# Reshaping a minibinder against a Tat pathway signal protein

The target is a Tat pathway signal protein from Hyphomicrobiales: MAGKSGLASALAAAVMLSAPVMSANAAPEASVDIELNRLEQNGEACRMTFVTRNGLSADLESSGFEMVVFDAKGLVKMMTVFDFGALPAGKTVVRRFDLPDTGCESVSRILVNGAARCKGAGIEAADCAKALKTKNLTDAEFGS

The starting design is a 64-residue minibinder: MSEEELKVFLKLYEKFKKKDKDLENAIRFLFHAYDNGDGNTTYYLFFEFPDGITRIYYEKIKRR

A model of the two together, with the target as the first chain:
């Protein structure tokens, strides 16, 4: 009797379609980067250099971060908002702050305590704190 | 700025200027009072200079 090939049955196995691997192009990381770049003794003052990048999609017309500076004993020396000004989207801006009558060796830690100002189109007050990334190139502790 | 805050600012400005006469050359000033929650207020004076550096002076003052 004529047996008939069932090679059509192999097609059922082809239904094992793997879900397509969604290879989305990685969007640029949306972040606000603050780098403590240098602590430099300038006479009686300790000069703090910050390198800040606005990695958000909108210009920041105003930005300010509350910084806490700790002394060598780990006690809070000062806590105030450092004004970083306008931060155009995608740009890196350098800000420098002098603490008079301060030896840089007495600065043990700088804490980014929060975003006090972060104003731009489509940007809510908390967005910059959530997007914050820190980097430290100094011997002091630095971070959020 | 209240009249009381202005008086504090001027007193502190004159005090710090004695130590740092270059403060007269600042191009922008900011004044901020921070309530420490312990009966003291810390006053922060920010002086921005033409070279882009900000000097941060501050003094803790007991409230009466």
């Amino acid at each position: 009797m004529a047996g008939k090939s069932g090679l059509a049955s192999a097609l059922a196995a082809a239904v094992m379609l793997s879900a397509p691997v969604m290879s989305a192009n990685a969007a640029p990381e949306a972040s606000v980067d603050i780098e403590l770049n240098r602590l430099e003794q300038n006479g009686e003052a300790c000069r703090m250099t910050f390198v800040t990048r606005n990695g958000l999609s909108a210009d920041l017309e105003s930005s300010g971060f509350e910084m806490v500076v700790f002394d060598a004993k780990g006690l809070v020396k000062m806590m105030t908002v450092f004004d970083f000004g306008a931060l155009p989207a995608g740009k890196t801006v350098v800000r420098r702050f002098d603490l008079p009558d301060t030896g840089c060796e007495s600065v043990s830690r700088i804490l980014v305590n929060g975003a006090a100002r972060c104003k731009g189109a489509g940007i809510e007050a908390a967005d910059c704190a959530k997007a914050l990334k820190t980097k430290n190139l100094t011997d002091a502790e630095f971070g959020s | 700025m209240s009249e009381e805050e202005l008086k504090v600012f001027l007193k502190l400005y004159e005090k710090f200027k004695k130590k740092d006469k270059d403060l007269e050359n600042a191009i922008r000033f900011l004044f901020h009072a921070y309530d420490n929650g312990d009966g003291n207020t810390t006053y922060y004076l920010f002086f921005e200079f033409p070279d882009g550096i900000t000097r941060i002076y501050y003094e803790k003052i007991k409230r009466r």

The site lies across the target's β-strands. The binder's third strand pairs with one of them, Thr54 and Ile56 making backbone hydrogen bonds along target Arg96 to Asp98. Binder Tyr44, Phe46 and Ile56 cover a largely nonpolar target patch of Met78, Met79, Thr80, Phe82, Phe97 and Leu99, with charged residues around its rim. All structures here are predicted, and the binding outcomes are computed from them rather than measured. Each trial makes swaps in the parent, the best binder so far.

## Trial 1

Arg28 to His, Tyr44 to Ser and Thr54 to Tyr go in together, and predicted affinity falls sharply. The variant cannot be placed reliably, so only the old contacts offer clues. Arg28 forms a salt bridge with target Asp83, Tyr44 covers target Met78 and Thr80, and Thr54 sits in the paired strand. Lost charge, lost aromatic surface or added bulk could each be responsible.

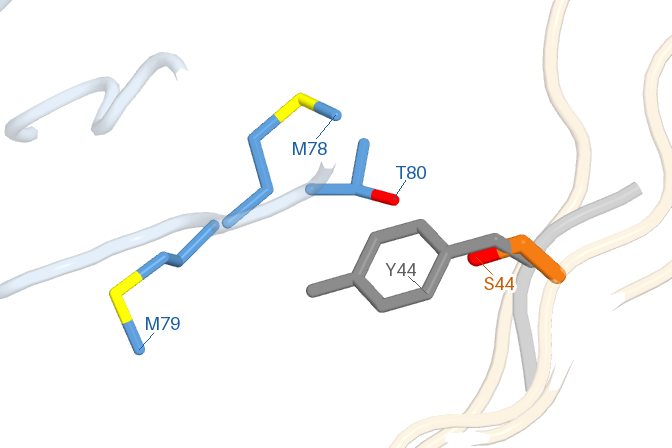
Tyr44 to Ser, overlaid on the parent's pose near target Met78, Met79 and Thr80, with the old side chain gray, the new one orange and target residues blue. Dashes in these pictures mark polar contacts in a single prediction; a bond that most other predictions lack is treated as absent in the text.

## Trial 2

With His32 to Asn, the complex is likely tighter, and this becomes the parent. On the first strand, histidine grazes target Thr80, while asparagine brushes both Thr80 and Val81. Binder Leu30 also settles against target Asp83. The direct contacts are light, so the smaller amide may simply let this strand sit more comfortably.

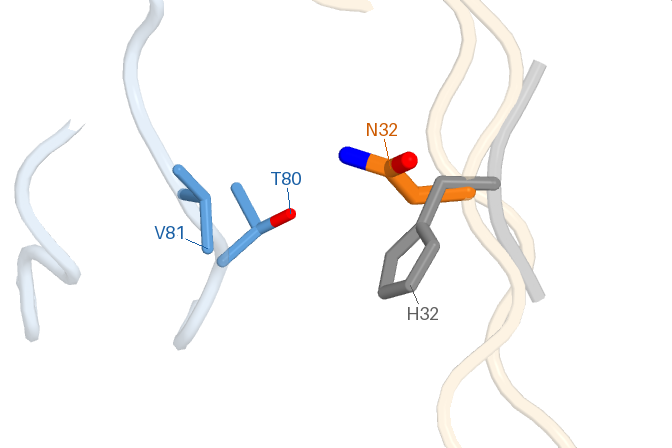
His32 to Asn beside target Thr80 and Val81.

## Trial 3

For Asn32 to Ser, Ile53 to Leu and Tyr57 to Glu, modelled association is on par with the parent, which stays. Ser32 only skims target Thr80, and Leu53 keeps target Arg47 and Arg96 but leaves Asp98. Glu57 gives up target Pro100 and approaches the like charge of Asp101. Elsewhere some packing disappears, including binder Leu30 on target Asp83, but new bonds from binder Asp51 and Gly52 to target Arg96 may compensate.

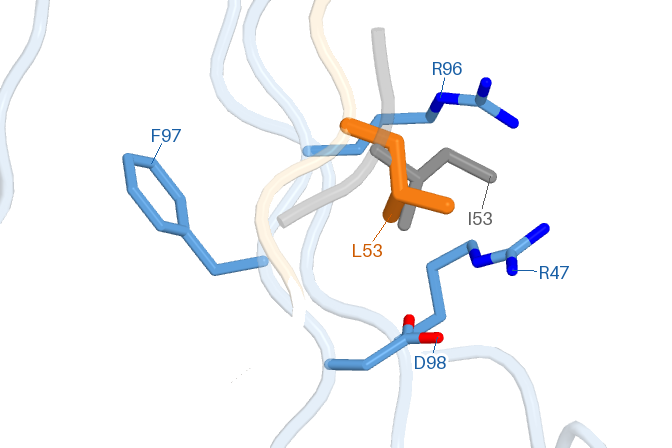
Ile53 to Leu with target Arg47, Arg96, Phe97 and Asp98.

## Trial 4

Leu10 to Glu, Arg28 to Ala and Asn32 to His lower the predicted affinity and are dropped. Position 10, in the helix, has no stable target contact either way. Ala28 cannot keep the salt bridge to target Asp83, and binder Leu30 leaves that aspartate too. Restoring His32 undoes the earlier favorable swap, so it plausibly contributes, though its share is not isolated.

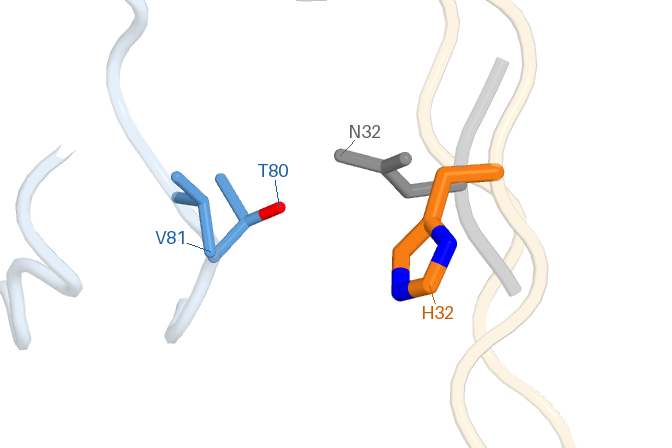
Asn32 to His beside target Thr80 and Val81.

## Trial 5

The complex bearing Phe46 to Tyr is likely looser, so phenylalanine stays. This second-strand ring still lies on target Thr80 and now hydrogen-bonds to it, while binder Leu30 loses target Asp83. A hydroxyl must shed water to enter an interface, and the new bond may not repay that cost.

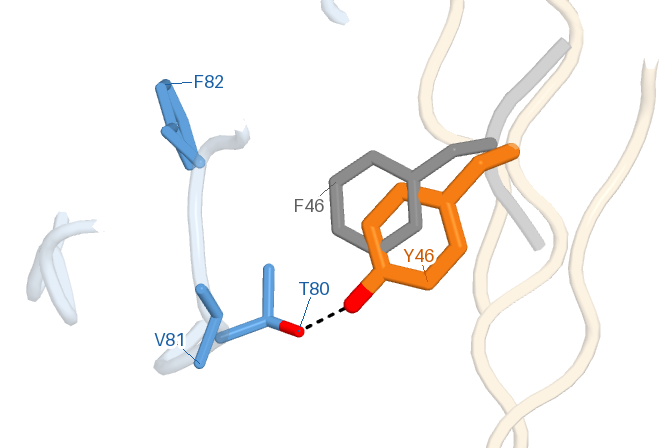
Phe46 to Tyr near target Thr80, Val81 and Phe82.

## Trial 6

With Tyr44 to Trp, predicted association is strongly disfavored, and the parent stands. From the second strand, tyrosine rests on target Met78, Met79 and Thr80 and hydrogen-bonds to the Met79 backbone. Tryptophan loses both interactions with Met79. Binder Ile56 also trades target Met78 and Leu99 for Pro100, and binder Lys19 loses its salt bridge to target Asp101. The larger ring seems to disturb the fit well beyond its own position.

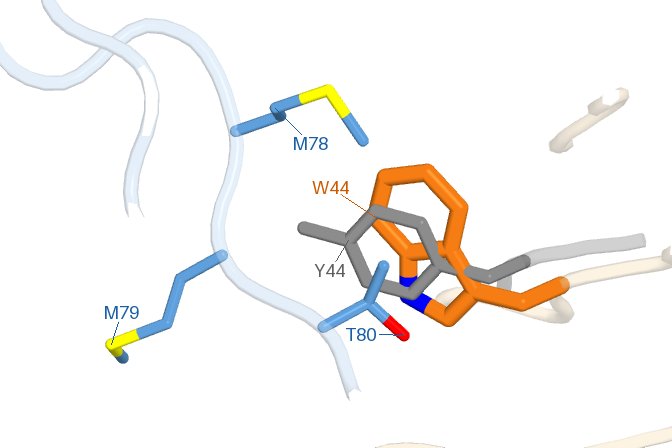
Tyr44 to Trp against target Met78, Met79 and Thr80.

## Trial 7

Ser2 to Thr leaves predicted affinity about the same and is not kept. Neither residue makes lasting contact with the target from this N-terminal loop, so the extra methyl group has little to act on.

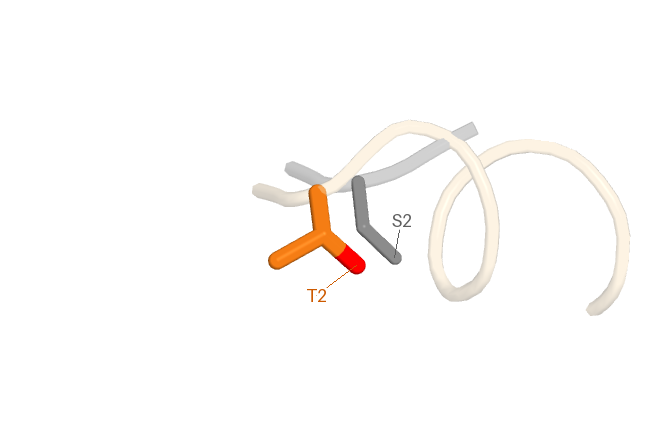
Ser2 to Thr, with no target residue close enough to draw.

## Trial 8

With Leu30 to Gln, Thr54 to Ile and Arg63 to Asp, the complex is likely tighter, and all three carry forward. Gln30 adds a hydrogen bond to its packing against target Asp83. Ile54 preserves the backbone pairing with target Arg96 and Asp98 and, while β-branched like threonine, offers target Phe97 a wholly nonpolar neighbor. Binder Glu48 gains a salt bridge to target Arg95. Loop position 63 stays out of steady contact, making the other two swaps likelier contributors, though none is tested alone.

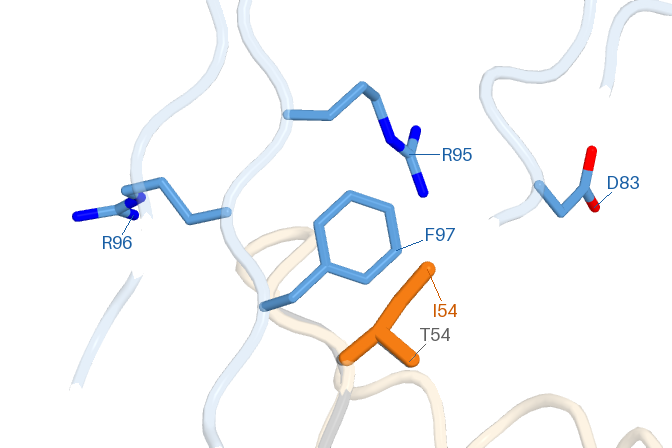
Thr54 to Ile among target Asp83, Arg95, Arg96 and Phe97.

## Trial 9

For Asn32 to Gly, Arg55 to Leu and Tyr57 to Val, modelled association is disfavored, leaving the parent in place. Glycine removes the hydrogen bond that Asn32 now makes to target Thr80. Leu55 keeps target Asp98 and reaches Pro100, but Val57 scarcely meets that proline. Binder Tyr44 also loses its hold on target Met78 and Met79. These losses apparently outweigh new contacts from the binder's helix and Tyr34.

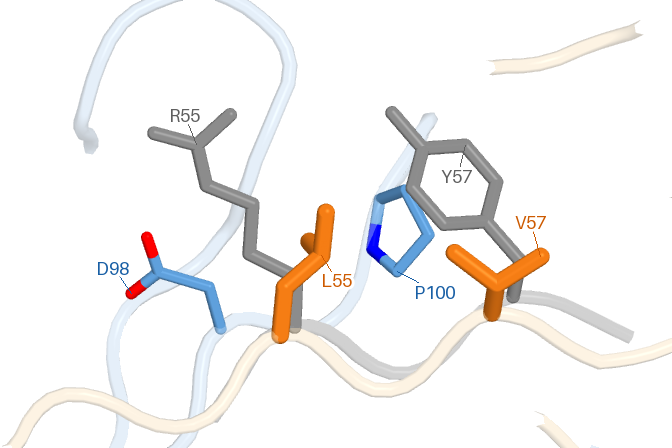
Arg55 to Leu and Tyr57 to Val beside target Asp98 and Pro100.

## Trial 10

Ile54 to Met, Arg55 to Leu and Ile56 to Leu cut predicted affinity severely and are discarded. The backbone pairing survives, and Leu55 adds target Pro100. Leu56 loses target Phe97, although binder Phe46 picks it up, and the salt bridge from binder Glu48 to target Arg95 breaks. These changes hardly explain so large a drop. Possibly the two β-branched isoleucines keep the strand in a shape suited to pairing.

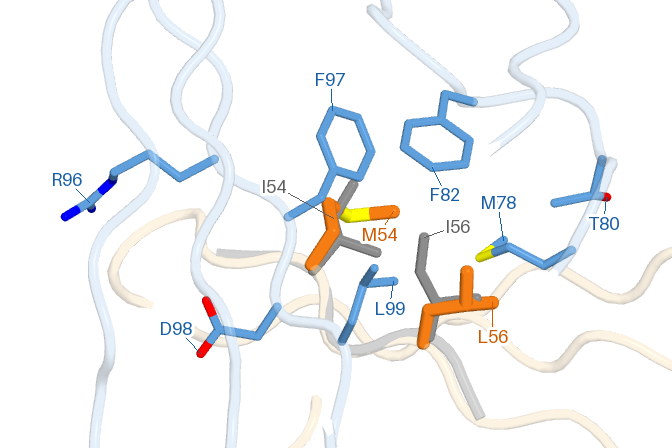
Ile56 to Leu and Ile54 to Met near target Met78, Phe82, Phe97 and Leu99.

## Trial 11

The complex with Tyr34 to Arg is likely no different from the parent's, and tyrosine is retained. Either side chain leans on target Met79 from the first strand. Arginine's aliphatic stem can presumably stand in for the ring.

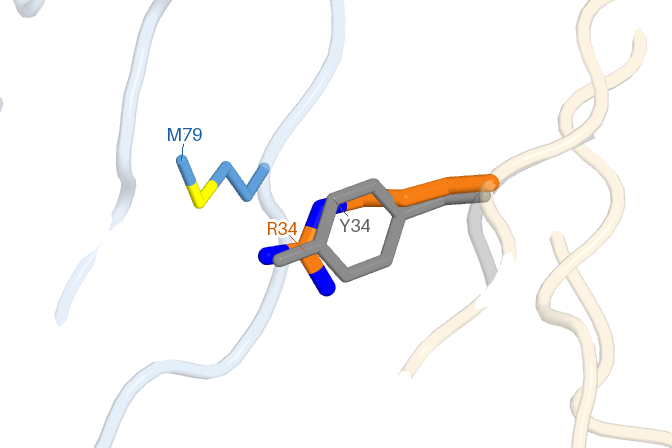
Tyr34 to Arg beside target Met79.

## Trial 12

With Tyr44 to Ala, Ile56 to Lys and Tyr57 to Lys, predicted association is heavily disfavored, and none is kept. No trustworthy binding arrangement emerges. Judging from the parent, alanine strips the ring from target Met78, Met79 and Thr80, and Lys57 replaces the ring on target Pro100. Lys56 would push a charge among target Met78, Phe82, Phe97 and Leu99, which is probably costly.

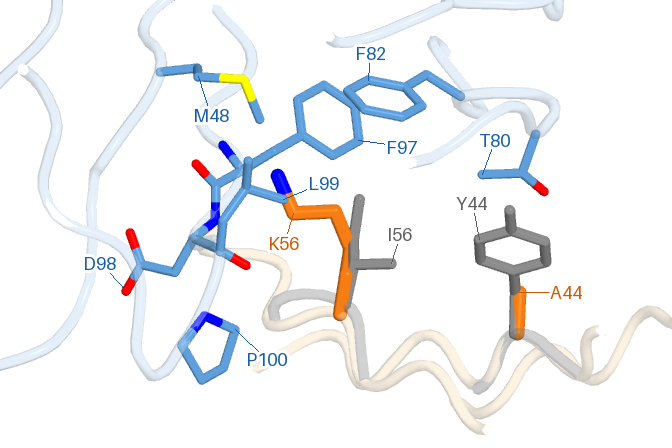
Ile56 to Lys and Tyr44 to Ala, overlaid on the parent's pose near target Thr80, Phe82, Phe97 and Leu99.

## Trial 13

Tyr44 to Val, Ile54 to Val and Tyr58 to Lys worsen computed affinity, so the parent remains. Val54 keeps the strand pairing and target Phe97, but Val44 reaches only target Thr80. Lys58 still meets target Met78 and bonds to the Lys77 backbone, without tyrosine's packing on that lysine. Losing the two rings is a plausible cause, despite new hydrogen bonds from binder Asn32 and Tyr34.

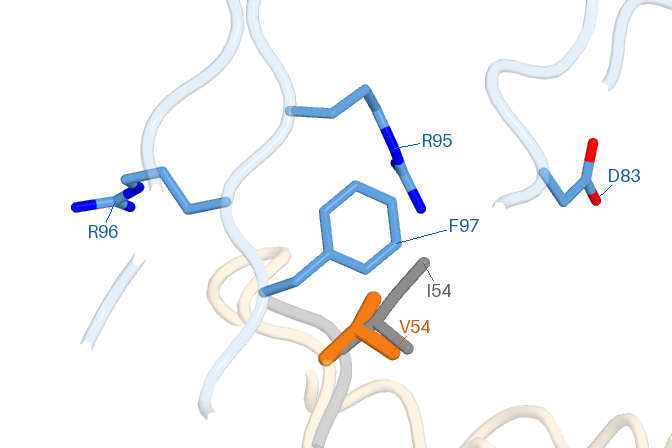
Ile54 to Val among target Asp83, Arg95, Arg96 and Phe97.

## Trial 14

The complex bearing Gln30 to Leu, Glu48 to Asp and Tyr57 to Gln is likely far looser, and the swaps are set aside. Its geometry is too uncertain to read. Leucine cannot make glutamine's hydrogen bond to target Asp83, aspartate may fall short of target Arg95, and Gln57 offers target Pro100 no ring. Which change matters most is unresolved.

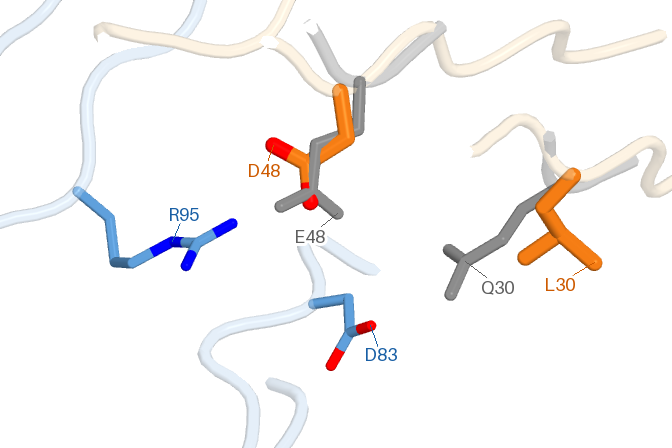
Gln30 to Leu and Glu48 to Asp, overlaid on the parent's pose near target Asp83 and Arg95.

## Trial 15

For Ile53 to Val, expected association matches the parent, which is retained. Valine touches the same target residues, Arg47, Arg96 and Asp98, so the extra carbon seems unnecessary. Binder Asp51 gains a backbone hydrogen bond to target Arg96, while binder Glu48 loses target Arg95. That salt bridge appears dispensable here, or at least replaceable.

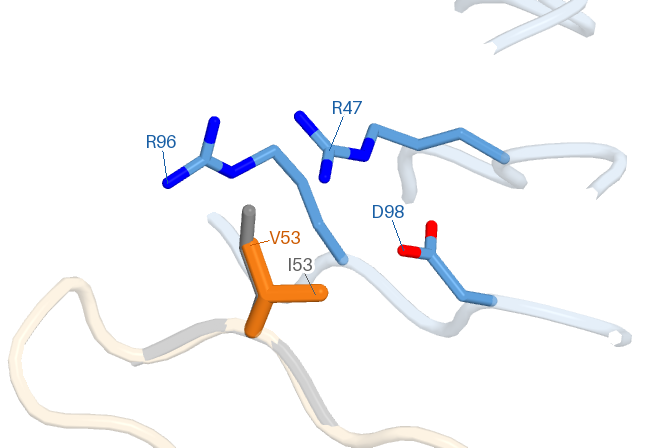
Ile53 to Val with target Arg47, Arg96 and Asp98.

## Trial 16

Ala33 to Pro, Ile53 to Val and Arg55 to Pro improve predicted affinity and are adopted. Position 33 has no steady target contact before or after. Val53 keeps target Arg47 and Asp98 but leaves Arg96, and Pro55 rests on Asp98 as arginine does. Binder Gln30 leaves target Asp83 and, along with binder Asn32, hydrogen-bonds to the target's Val81 backbone. Binder Phe46 gains target Phe82, while binder Ile56 loses target Leu99.

Since Val53 alone is neutral, one or both prolines probably matter, perhaps by restraining the strands in a favorable shape. Proline lacks a backbone NH, but position 55 may tolerate that because its neighbors do the pairing with the target.

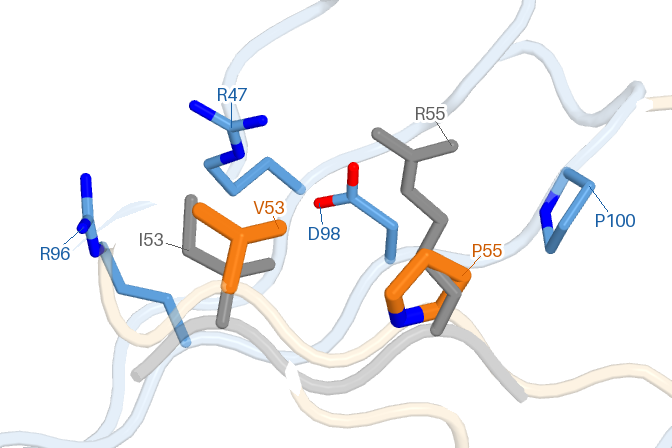
Ile53 to Val and Arg55 to Pro near target Arg47, Arg96, Asp98 and Pro100.

## The resulting design

The best design of the run is: MSEEELKVFLKLYEKFKKKDKDLENAIRFQFNPYDNGDGNTTYYLFFEFPDGVIPIYYEKIKDR

It carries Leu30 to Gln, His32 to Asn, Ala33 to Pro, Ile53 to Val, Thr54 to Ile, Arg55 to Pro and Arg63 to Asp. It is predicted to bind far better than the start, with a confidently modelled interface.

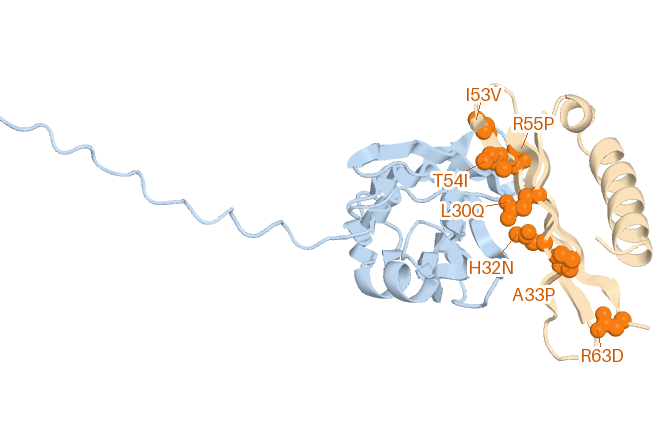
The whole final complex, with the target pale blue, the binder pale orange and side chains that differ from the start as orange spheres.

## What this target wants

The predictions favor a binder strand paired with target Arg96 and Asp98, with nonpolar, β-branched side chains at binder positions 54 and 56. Isoleucines there cover target Phe97, Met78 and Phe82. Alongside, they favor binder Tyr44, whose ring spans target Met78 to Thr80 and which bonds to the Met79 backbone, and binder Phe46 against target Thr80, Phe82 and Phe97.

Around that core, the favored design has amides at binder positions 30 and 32 that reach the target's Val81 backbone, and tyrosines at 57 and 58 against target Pro100, Lys77 and Met78. Prolines at binder 33 and 55 are favored in combination. Apart from Asn32, support for these choices comes from grouped swaps. Binder positions 2, 34 and 53 tolerate the alternatives tried.

The predictions argue most directly against tryptophan at binder position 44 and an added hydroxyl at 46. Grouped swaps also warn against shrinking 44, putting a charge at 56, or replacing both core isoleucines with side chains lacking a β-branch.